# Substitutions in a minibinder against a LuxR-family regulator

The target was a two-component transcriptional regulator of the LuxR family, from Betaproteobacteria.

Target sequence: MKKTRIILADDQLLIRAGIRAIVETLPGFQIEAECTDGYEAISAIQRLQPDVVLLDIAMPGPSGIEVARTIRQFDPNTKILVLSSVDRPEIIEQALAAGVNGYLLKDFVLAELLQALEMVLHGERFLSPKIREMSRFSDAEGTSGSGTQLTARQTEILRLVASGRTTKEIARDLGISPKTVEFHRSRLMERIGVHDVTGLTRFALQTGVVC

Starting design, a 72-residue minibinder: GSEEADVMRKVYSSVLKALEEKRKSRDDDERKEEERRKIEAVEEAIKELAKSGSTDFRAFWSQLRSLAKILQ

In silico complex, binder last:
């Protein structure tokens, strides 16, 4: 099984060393390159085509936001996870508008990095809990439930849940672990605003995802 | 738990290794000597944190950012 390839771009030596060590403890992930400025990051991403970039905002050369903008001019597929100590809403909004897939604060615990990587690789947007609590970023997907667009993966999972598939059956159908299915179900319940499978099924019937 | 303690030990080791590599780039001038003293002070602080056995990642990141600022 091939490891997920990561580029780590951060100009602070000690921070980069710490992040590298943590990523290296995660089974299924490897750091393919490290970059210390935005030009280097753009060049490495173009050359290596990683699965995920861990991208700091405050780097010499183009900032991480400018790097993300530049990358998105030619690469819609590489997942960009900002890893930053900056928690200002304006900066976070600029990063999201530039096309990043997630924003993880540098005060993270180990589980949060793993969650962020899993979410962005599966096509979900990740925001650190502190950011999700801000009114600008309170989950618009969960505010009404009726007008919120679900990702293709979320719609697929909702359809399977509503049809009566078990967690193990969904995992087999999608080629993912049962634990990943449980993660997506919990995330889906939170986004829709329900707390059990009956609620998911009711939502799916109301919105026409199933008959 | 013990898995988190193992991760933290690897993290401290990685940070100390990066500091050693930075130290090897020094030369004779007085500016390089002051930088060497800063690196040694940060190494000592990291070693003290590592001895604590703490697995508090949030406190670790806060302390590491402060130490990294000393080296700027």
């Amino acid at each position: 099984m091939k490891k997920t390839r990561i580029i780590l771009a951060d100009d602070q030596l000690l921070i980069r060393a710490g992040i590298r060590a943590i990523v290296e403890t995660l089974p299924g992930f490897q750091i393919e390159a490290e970059c210390t400025d935005g030009y280097e990051a753009i060049s490495a991403i173009q050359r290596l085509q990683p699965d995920v970039v861990l991208l700091d905002i405050a780097m010499p050369g183009p900032s991480g936001i400018e790097v993300a903008r530049t990358i998105r001019q030619f690469d819609p597929n590489t997942k960009i996870l900002v890893l930053s100590s900056v928690d200002r809403p304006e900066i976070i909004e600029q990063a999201l508008a530039a096309g990043v897939n997630g924003y993880l604060l540098k005060d993270f615990v180990l589980a949060e990095l793993l969650q962020a990587l899993e979410m962005v690789l599966h096509g979900e947007r990740f925001l650190s809990p502190k950011i999700r609590e801000m009114s600008r970023f309170s989950d618009a997907e969960g505010t009404s439930g009726s007008g919120t667009q679900l990702t293709a993966r979320q719609t697929e999972i909702l359809r399977l849940v509503a049809s009566g598939r078990t967690t193990k059956e969904i995992a087999r159908d999608l080629g993912i672990s049962p634990k990943t299915v449980e993660f997506h179900r919990s995330r889906l319940m939170e986004r829709i605003g329900v707390h059990d499978v009956t609620g998911l099924t009711r939502f799916a019937l109301q919105t026409g995802v199933v008959c | 738990g013990s898995e988190e303690a193992d991760v933290m030990r690897k993290v401290y080791s990685s940070v100390l290794k990066a500091l050693e590599e930075k130290r090897k780039s020094r030369d004779d001038d007085e500016r390089k000597e002051e930088e060497r003293r800063k690196i040694e002070a940060v190494e000592e602080a990291i070693k003290e944190l590592a001895k604590s056995g703490s697995t508090d990642f949030r406190a670790f990141w806060s302390q590491l950012r402060s130490l990294a600022k000393i080296l700027q």

Nothing was measured in the laboratory: every structure and every outcome described here was computed.

## The binder's C-terminal end

The first variant carried K69S. The binder's Lys69 sat in helix 3 and made no lasting contact with the target. The predicted outlook for binding was neutral, and the starting design remained the running best. Ser69 did not engage the target either, although the binder's Val15 picked up a contact with target Ala17. A position that reached no partner probably had little to gain or lose from a change in length and charge.

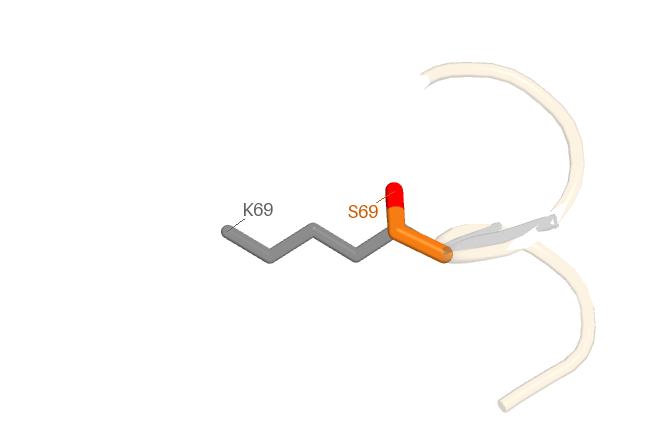
Close-up of K69S, with the old side chain in gray and the new one in orange; target residues, blue in these close-ups, are too distant to appear here. Dashes in these pictures mark polar contacts in a single prediction; only those that persist from model to model count as bonds in the text.

Q72M replaced the binder's last residue, a glutamine just beyond helix 3 that only grazed target Gln12. With this substitution, the modelled complex seemed about as tightly bound as before, and the running best stood. Met72 brushed the same target residue just as lightly. A hydrophobic side chain generally helps when it can be buried, and the end of the chain apparently offered little shelter.

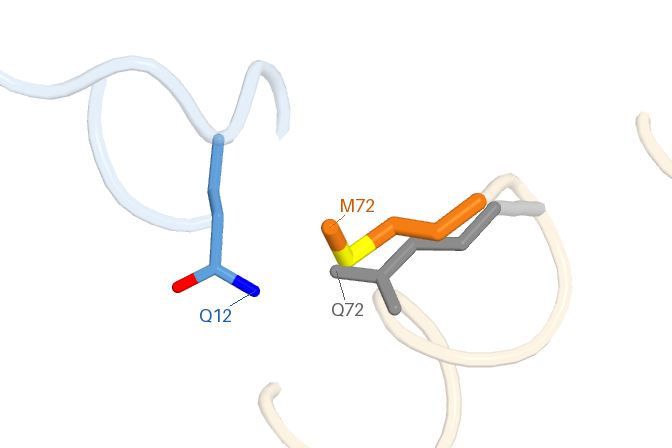
Close-up of Q72M with target Gln12.

## Helix 1 near target Thr25 and Leu110

In helix 1, K10I replaced a binder lysine that lay at the fringe of target Ala21 and Thr25. Following this substitution, predicted binding was essentially unaltered, so the isoleucine was not kept. Ile10 rested against target Thr25 and the binder's Val15 reached target Ala17, but the binder's Ser14 lost its hydrogen bond to the Ala17 backbone. The small gains and the loss may have offset one another.

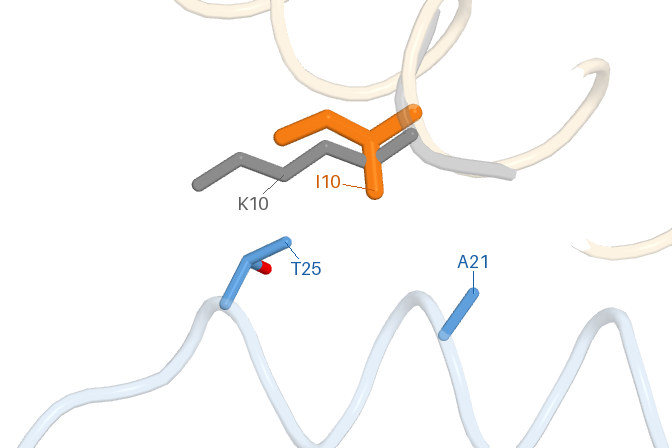
Close-up of K10I with target Ala21 and Thr25.

The binder was next changed by E3Y, near the start of helix 1, where Glu3 had no persistent partner on the target. What followed was a predicted enhancement of binding, and this variant became the running best. Tyr3 lay against target Leu110, while the binder's Phe57 lost contact with target Ile22. An aromatic ring can cover a leucine far more effectively than a carboxylate can, so the likely benefit was an extension of the nonpolar interface.

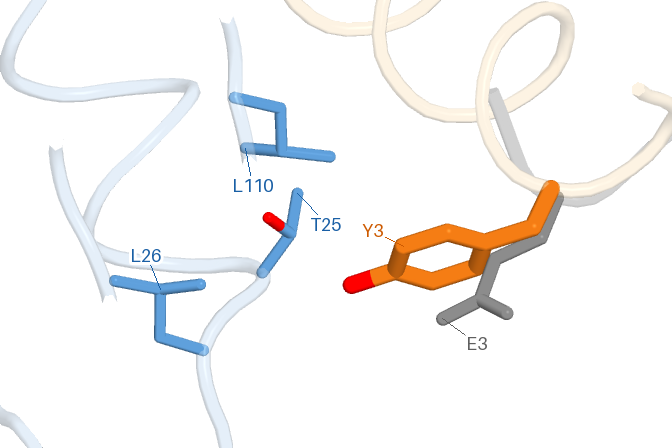
Close-up of E3Y with target Thr25, Leu26 and Leu110.

## The target helix from Leu13 to Thr25 and the loop around Asp107

One variant combined L64E and A68E in helix 3. The binder's Leu64 had packed against target Leu14 and Ile15, and its Ala68 had only skimmed target Gln12 and Leu14. Against the running best, the pair was predicted to leave binding about the same, and neither substitution was carried forward.

Glu64 kept the leucine's partners and added a hydrogen bond to the backbone of target Ile15. Glu68 packed against target Gln12 and Leu14 and hydrogen-bonded to the backbone of Leu13 and Leu14. These residues lay where a target helix began, a place where free backbone NH groups often welcome a carboxylate. The cost of drawing two charges out of water may have cancelled that benefit. Contacts also shifted elsewhere, with the binder's Glu4 replacing Tyr3 against target Leu110.

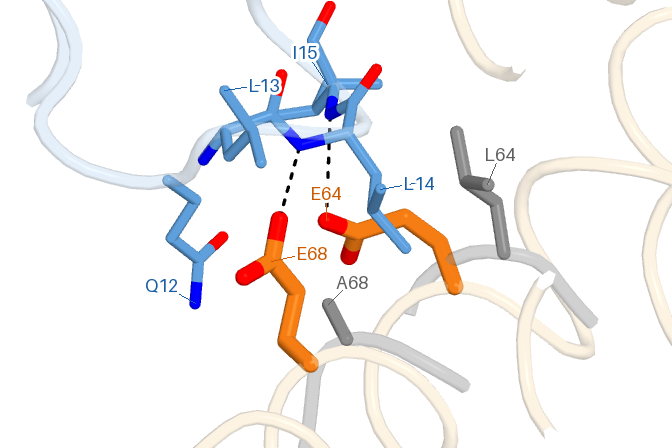
Close-up of L64E and A68E with target Gln12, Leu13, Leu14 and Ile15.

V11T put a hydroxyl in place of one methyl group of the binder's Val11, a helix 1 residue that rested on target Ala21 and Ile22. Bearing this substitution, the binder was predicted to hold the target with much the same strength, and the valine stayed. Thr11 touched target Gly18 and Ala21, while the binder's Phe57 regained target Ile22. Threonine has nearly the shape of valine, which probably allowed it to fill the same space.

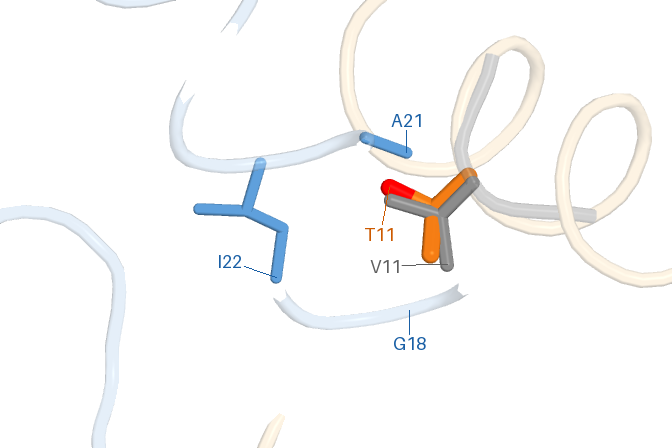
Close-up of V11T with target Gly18, Ala21 and Ile22.

R65M replaced an arginine in the binder's helix 3 that had formed a hydrogen bond to the backbone of target Lys106. The predicted outlook for binding was strongly positive, and the variant took over as the running best. Met65 gave up the hydrogen bond and instead packed against target Lys106 and Asp107. In helix 1, the binder's Tyr3 gained a hydrogen bond to target Thr25, Lys10 settled against that same threonine, and Val11 reached target Gly18. The binder's Arg58 lost its salt bridges to target Asp107 and Glu112, and its Phe57 left target Val109.

Even charged residues have nonpolar carbon atoms, and a flexible methionine can lie along them without bringing a positive charge close to a lysine. That may have seated the whole binder more favorably, outweighing the lost polar interactions.

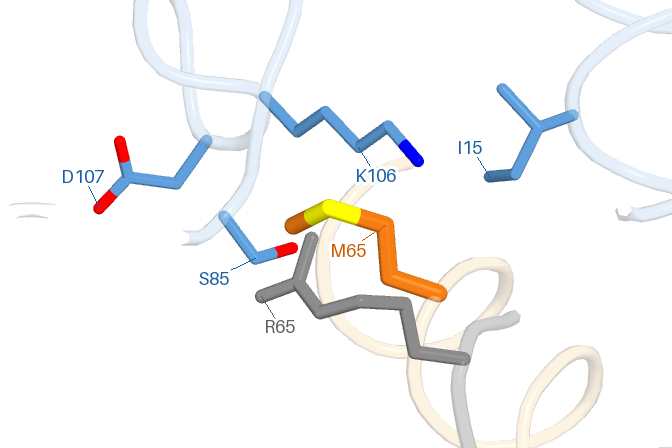
Close-up of R65M with target Ile15, Ser85, Lys106 and Asp107.

V7A shortened the binder's Val7, which sat in helix 1 against target Thr25 and Leu110. With this substitution, the modelled complex seemed far more loosely bound, and the valine was retained. Ala7 scarcely reached either target residue, and a renewed contact between the binder's Phe57 and target Val109 did not compensate. The valine's two methyl groups probably filled a space between the target's helix and Leu110 that alanine left open.

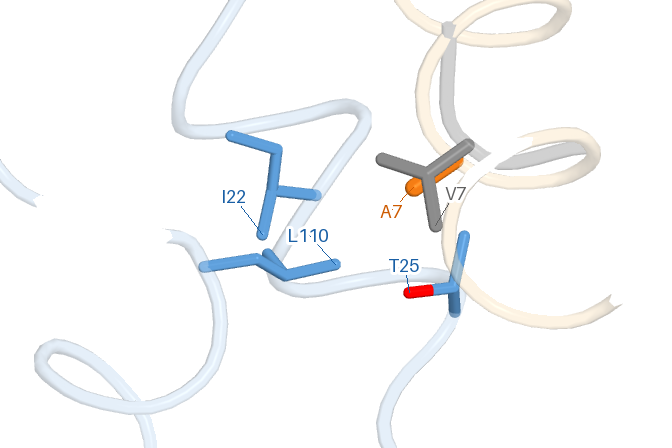
Close-up of V7A with target Ile22, Thr25 and Leu110.

S62R lengthened a helix 3 residue of the binder, Ser62, that had made no consistent contact with the target. Following this substitution, predicted binding was enhanced, and Arg62 joined Tyr3 and Met65 in the new running best. It lay against target Asp107 and formed a salt bridge with it, and the binder's Arg58 recovered its own salt bridge to that aspartate. Arginine apparently supplied both the reach and the complementary charge that serine lacked. Compared with position 65, this suggested that the value of a positive charge depended on exactly where it sat along the target's loop.

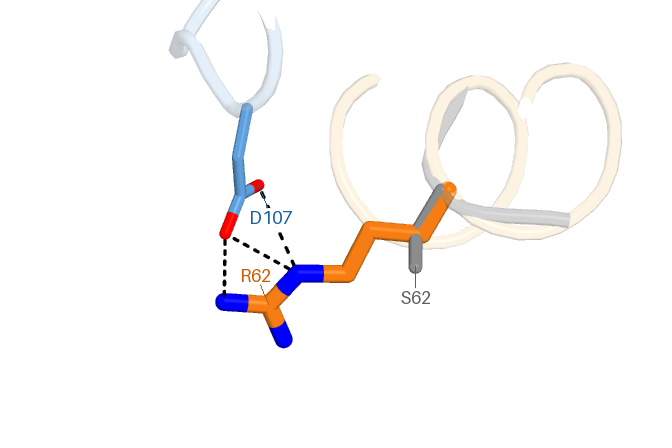
Close-up of S62R with target Asp107.

## Helix 3 and positions away from the target

The binder was then changed by S54L and L64V together. Its Ser54, in the loop before helix 3, had no regular contact with the target, while its Leu64 packed against target Leu14. The predicted result was stronger binding, and both substitutions passed into the running best.

Leu54 remained clear of the target, and Val64 only brushed target Leu14. The binder's Val15 also lost target Ala17, and its Trp61 lost target Ile22. The contacts therefore did not explain the gain, and neither substitution was tried alone, so neither could be given the credit.

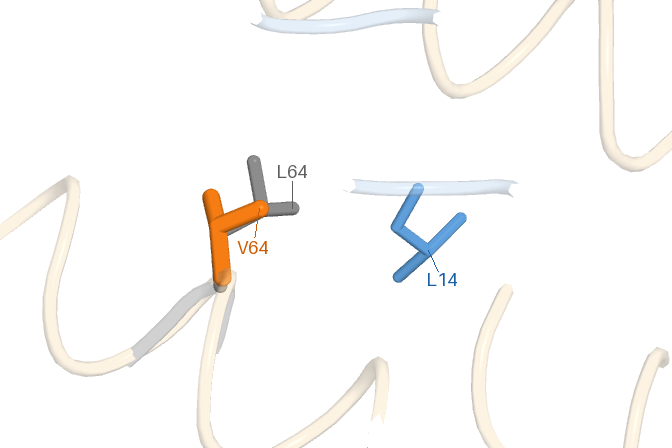
Close-up of L64V with target Leu14.

S2P introduced proline just ahead of helix 1, where the binder's Ser2 had no stable contact with the target. Against the running best, the substitution was predicted to make a poorer binder, and it was dropped. Pro2 made no contact either, so the interface offered no direct explanation. Serine often caps the start of a helix, and replacing it with a rigid proline may have disturbed the segment that presented the binder's Tyr3 and Val7.

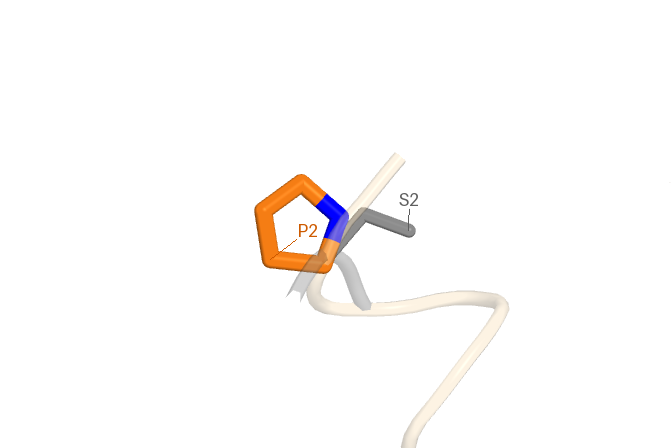
Close-up of S2P, with no target residue near enough to be drawn.

A41R and A52, the alanine introduced by S52A, were tried together in the binder's helix 2, where neither Ala41 nor Ser52 had engaged the target. Bearing both substitutions, the binder was predicted to bind with roughly unchanged strength, and the running best stayed as it was. The new side chains were also out of contact, and the only difference at the interface was that the binder's Val7 left target Ile22. These positions probably lay too far from the binding surface to matter much.

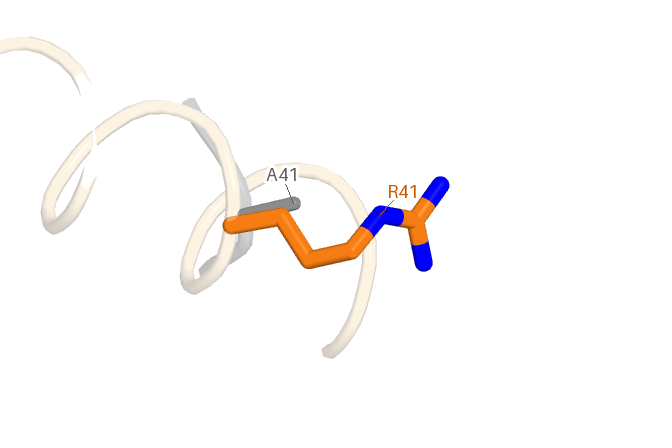
Close-up of A41R, with no target residue near enough to be drawn.

## Both binder helices, from target Gln12 to Leu110

R58Q removed a charge from helix 3. The binder's Arg58 had formed a salt bridge with target Asp107, hydrogen-bonded to its backbone, and packed against target Phe108 and Val109. The predicted outlook for binding was neutral, and the running best kept its arginine. Gln58 preserved the backbone hydrogen bond and the contact with Phe108, but lost the salt bridge and the contact with Val109. The binder's Arg62 still paired with target Asp107, which may have made a second positive charge unnecessary.

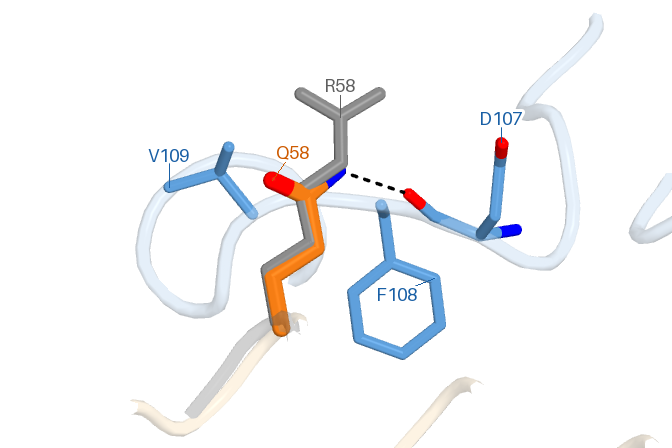
Close-up of R58Q with target Asp107, Phe108 and Val109.

Another variant paired V7A with K10R in helix 1. By this stage the binder's Val7 touched target Ile22, Thr25 and Leu110, and its Lys10 lay against Thr25. With the two substitutions, the modelled complex seemed more loosely bound, and both were discarded.

Ala7 kept only target Leu110, while Arg10 held the lysine's contact with Thr25. The binder's Met65 gained target Ile15, but its Val11 lost target Ala21 and its Arg58 lost target Phe108. Since V7A alone had been predicted to weaken an earlier design sharply, the missing valine was the likelier cause.

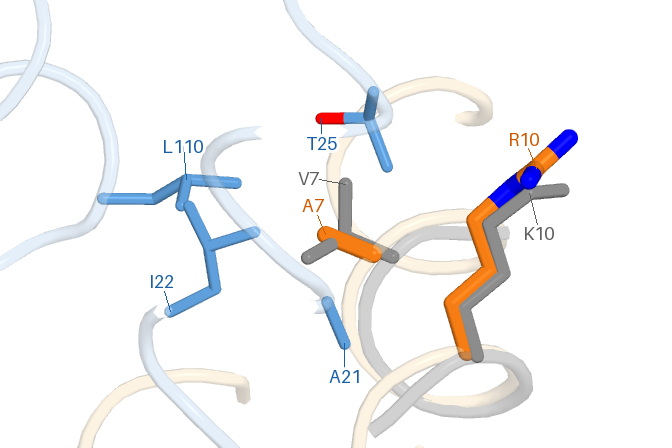
Close-up of V7A and K10R with target Ala21, Ile22, Thr25 and Leu110.

R58A cut the binder's Arg58 back to a methyl group, removing the side chain that had spanned target Asp107, Phe108 and Val109. Following this substitution, predicted binding was largely unaltered, and the running best was retained. Ala58 made only glancing contact with Val109. The binder's Tyr3 gained packing against target Thr25, while its Val7, Val11 and Arg62 lost packing against target Ile22, Ala21 and Asp107, respectively, although the Arg62 salt bridge survived. With both glutamine and alanine tolerated, Arg58 seemed to contribute little in this design, however well connected it looked.

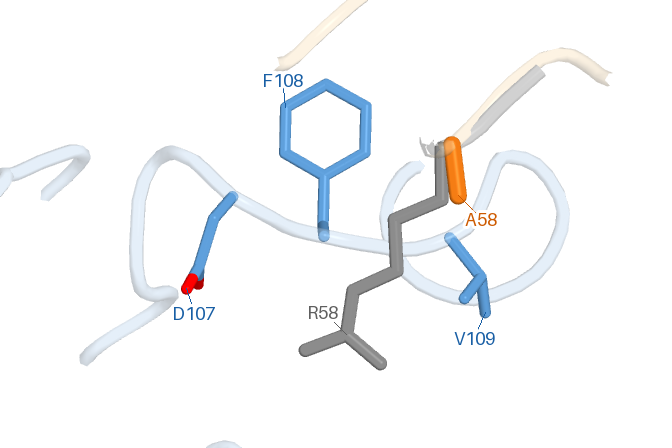
Close-up of R58A with target Asp107, Phe108 and Val109.

The binder was also changed by A68L, in helix 3, where Ala68 now nestled against target Gln12, Leu14 and Ile15. What followed was a large predicted impairment of binding, so the alanine stayed. Leu68 touched Leu14 and Ile15 but not Gln12. The binder's Glu4 lost target Leu110 and its Val11 lost target Gly18 and Ala21, although its Tyr3, Trp61 and Met65 each gained a contact.

The branched leucine may have fitted poorly and shifted the binder. Size alone was not a sufficient explanation, because glutamate had been tolerated here alongside L64E. That side chain, however, could hydrogen-bond to the target's backbone and had been tried in an earlier design.

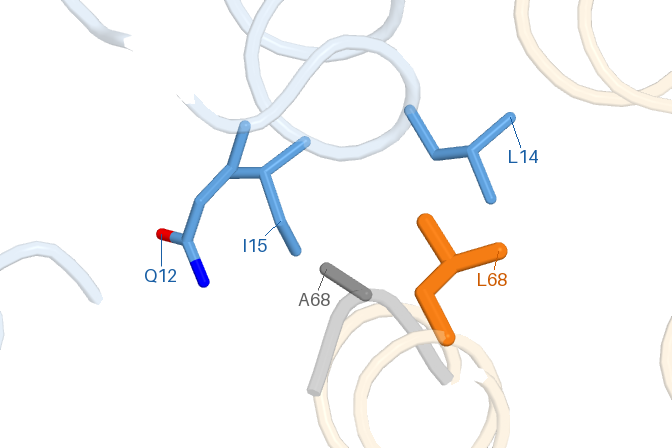
Close-up of A68L with target Gln12, Leu14 and Ile15.

K10R was combined with S14G in helix 1. The binder's Lys10 had rested on target Thr25, and its Ser14 had hydrogen-bonded to the backbone of target Ala17. Against the running best, the pair was predicted to leave binding about the same, and it was not adopted. Arg10 kept the contact with Thr25, which the binder's Tyr3 now also packed against, while Gly14 lost the hydrogen bond and hardly reached Ala17. Unless the two substitutions masked each other, that bond was dispensable and position 10 accepted either basic residue.

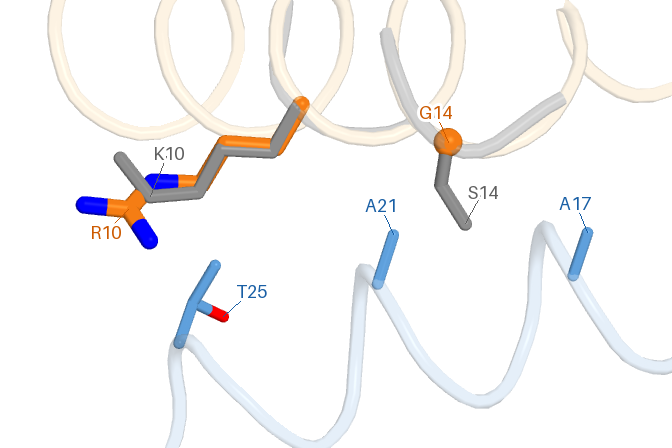
Close-up of K10R and S14G with target Ala17, Ala21 and Thr25.

## The whole interface

The best design overall carried E3Y, S54L, S62R, L64V and R65M. It was predicted to bind far better than the starting design, and its interface was modelled with confidence.

Final sequence: GSYEADVMRKVYSSVLKALEEKRKSRDDDERKEEERRKIEAVEEAIKELAKSGLTDFRAFWRQVMSLAKILQ

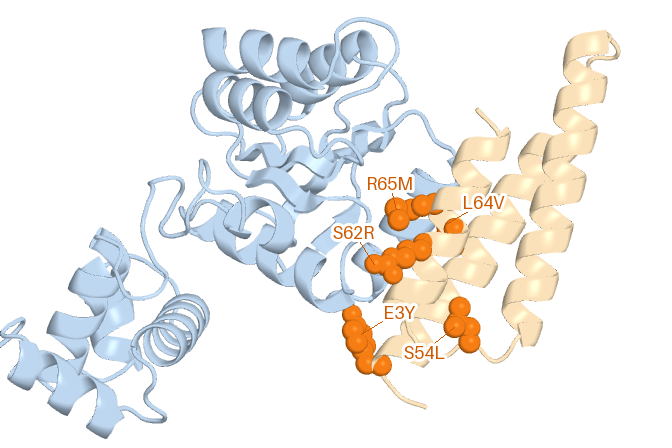
The whole final complex, with the target in pale blue, the binder in pale orange and the side chains that differ from the starting design as orange spheres.

The predictions favored a largely nonpolar surface on binder helices 1 and 3, set against the target's helix from Leu13 to Thr25 and its stretch from Lys106 to Leu110. At the center, the binder's Trp61 covered target Ile15, Gly18, Ile19 and Phe108, and its Phe57 met target Ile22, Phe108 and Leu110. The binder's Val15, Leu19 and Leu71 surrounded target Leu14. These positions were never varied, so their importance was inferred from the structures alone.

Among the binder positions tested, the predictions favored tyrosine at 3 to reach target Leu110 and Thr25, the bulk of valine at 7, methionine over arginine at 65 beside target Lys106, and arginine at 62 to pair with target Asp107. Alanine suited position 68, and Leu54 and Val64 were supported only as a pair. Positions 10, 11, 14, 41, 52, 58, 69 and 72 tolerated the substitutions tried. The predictions argued against shrinking the binder's Val7, placing leucine at 68 or putting proline at 2, and they gave no reason to value an added hydrogen bond or salt bridge above a good overall fit.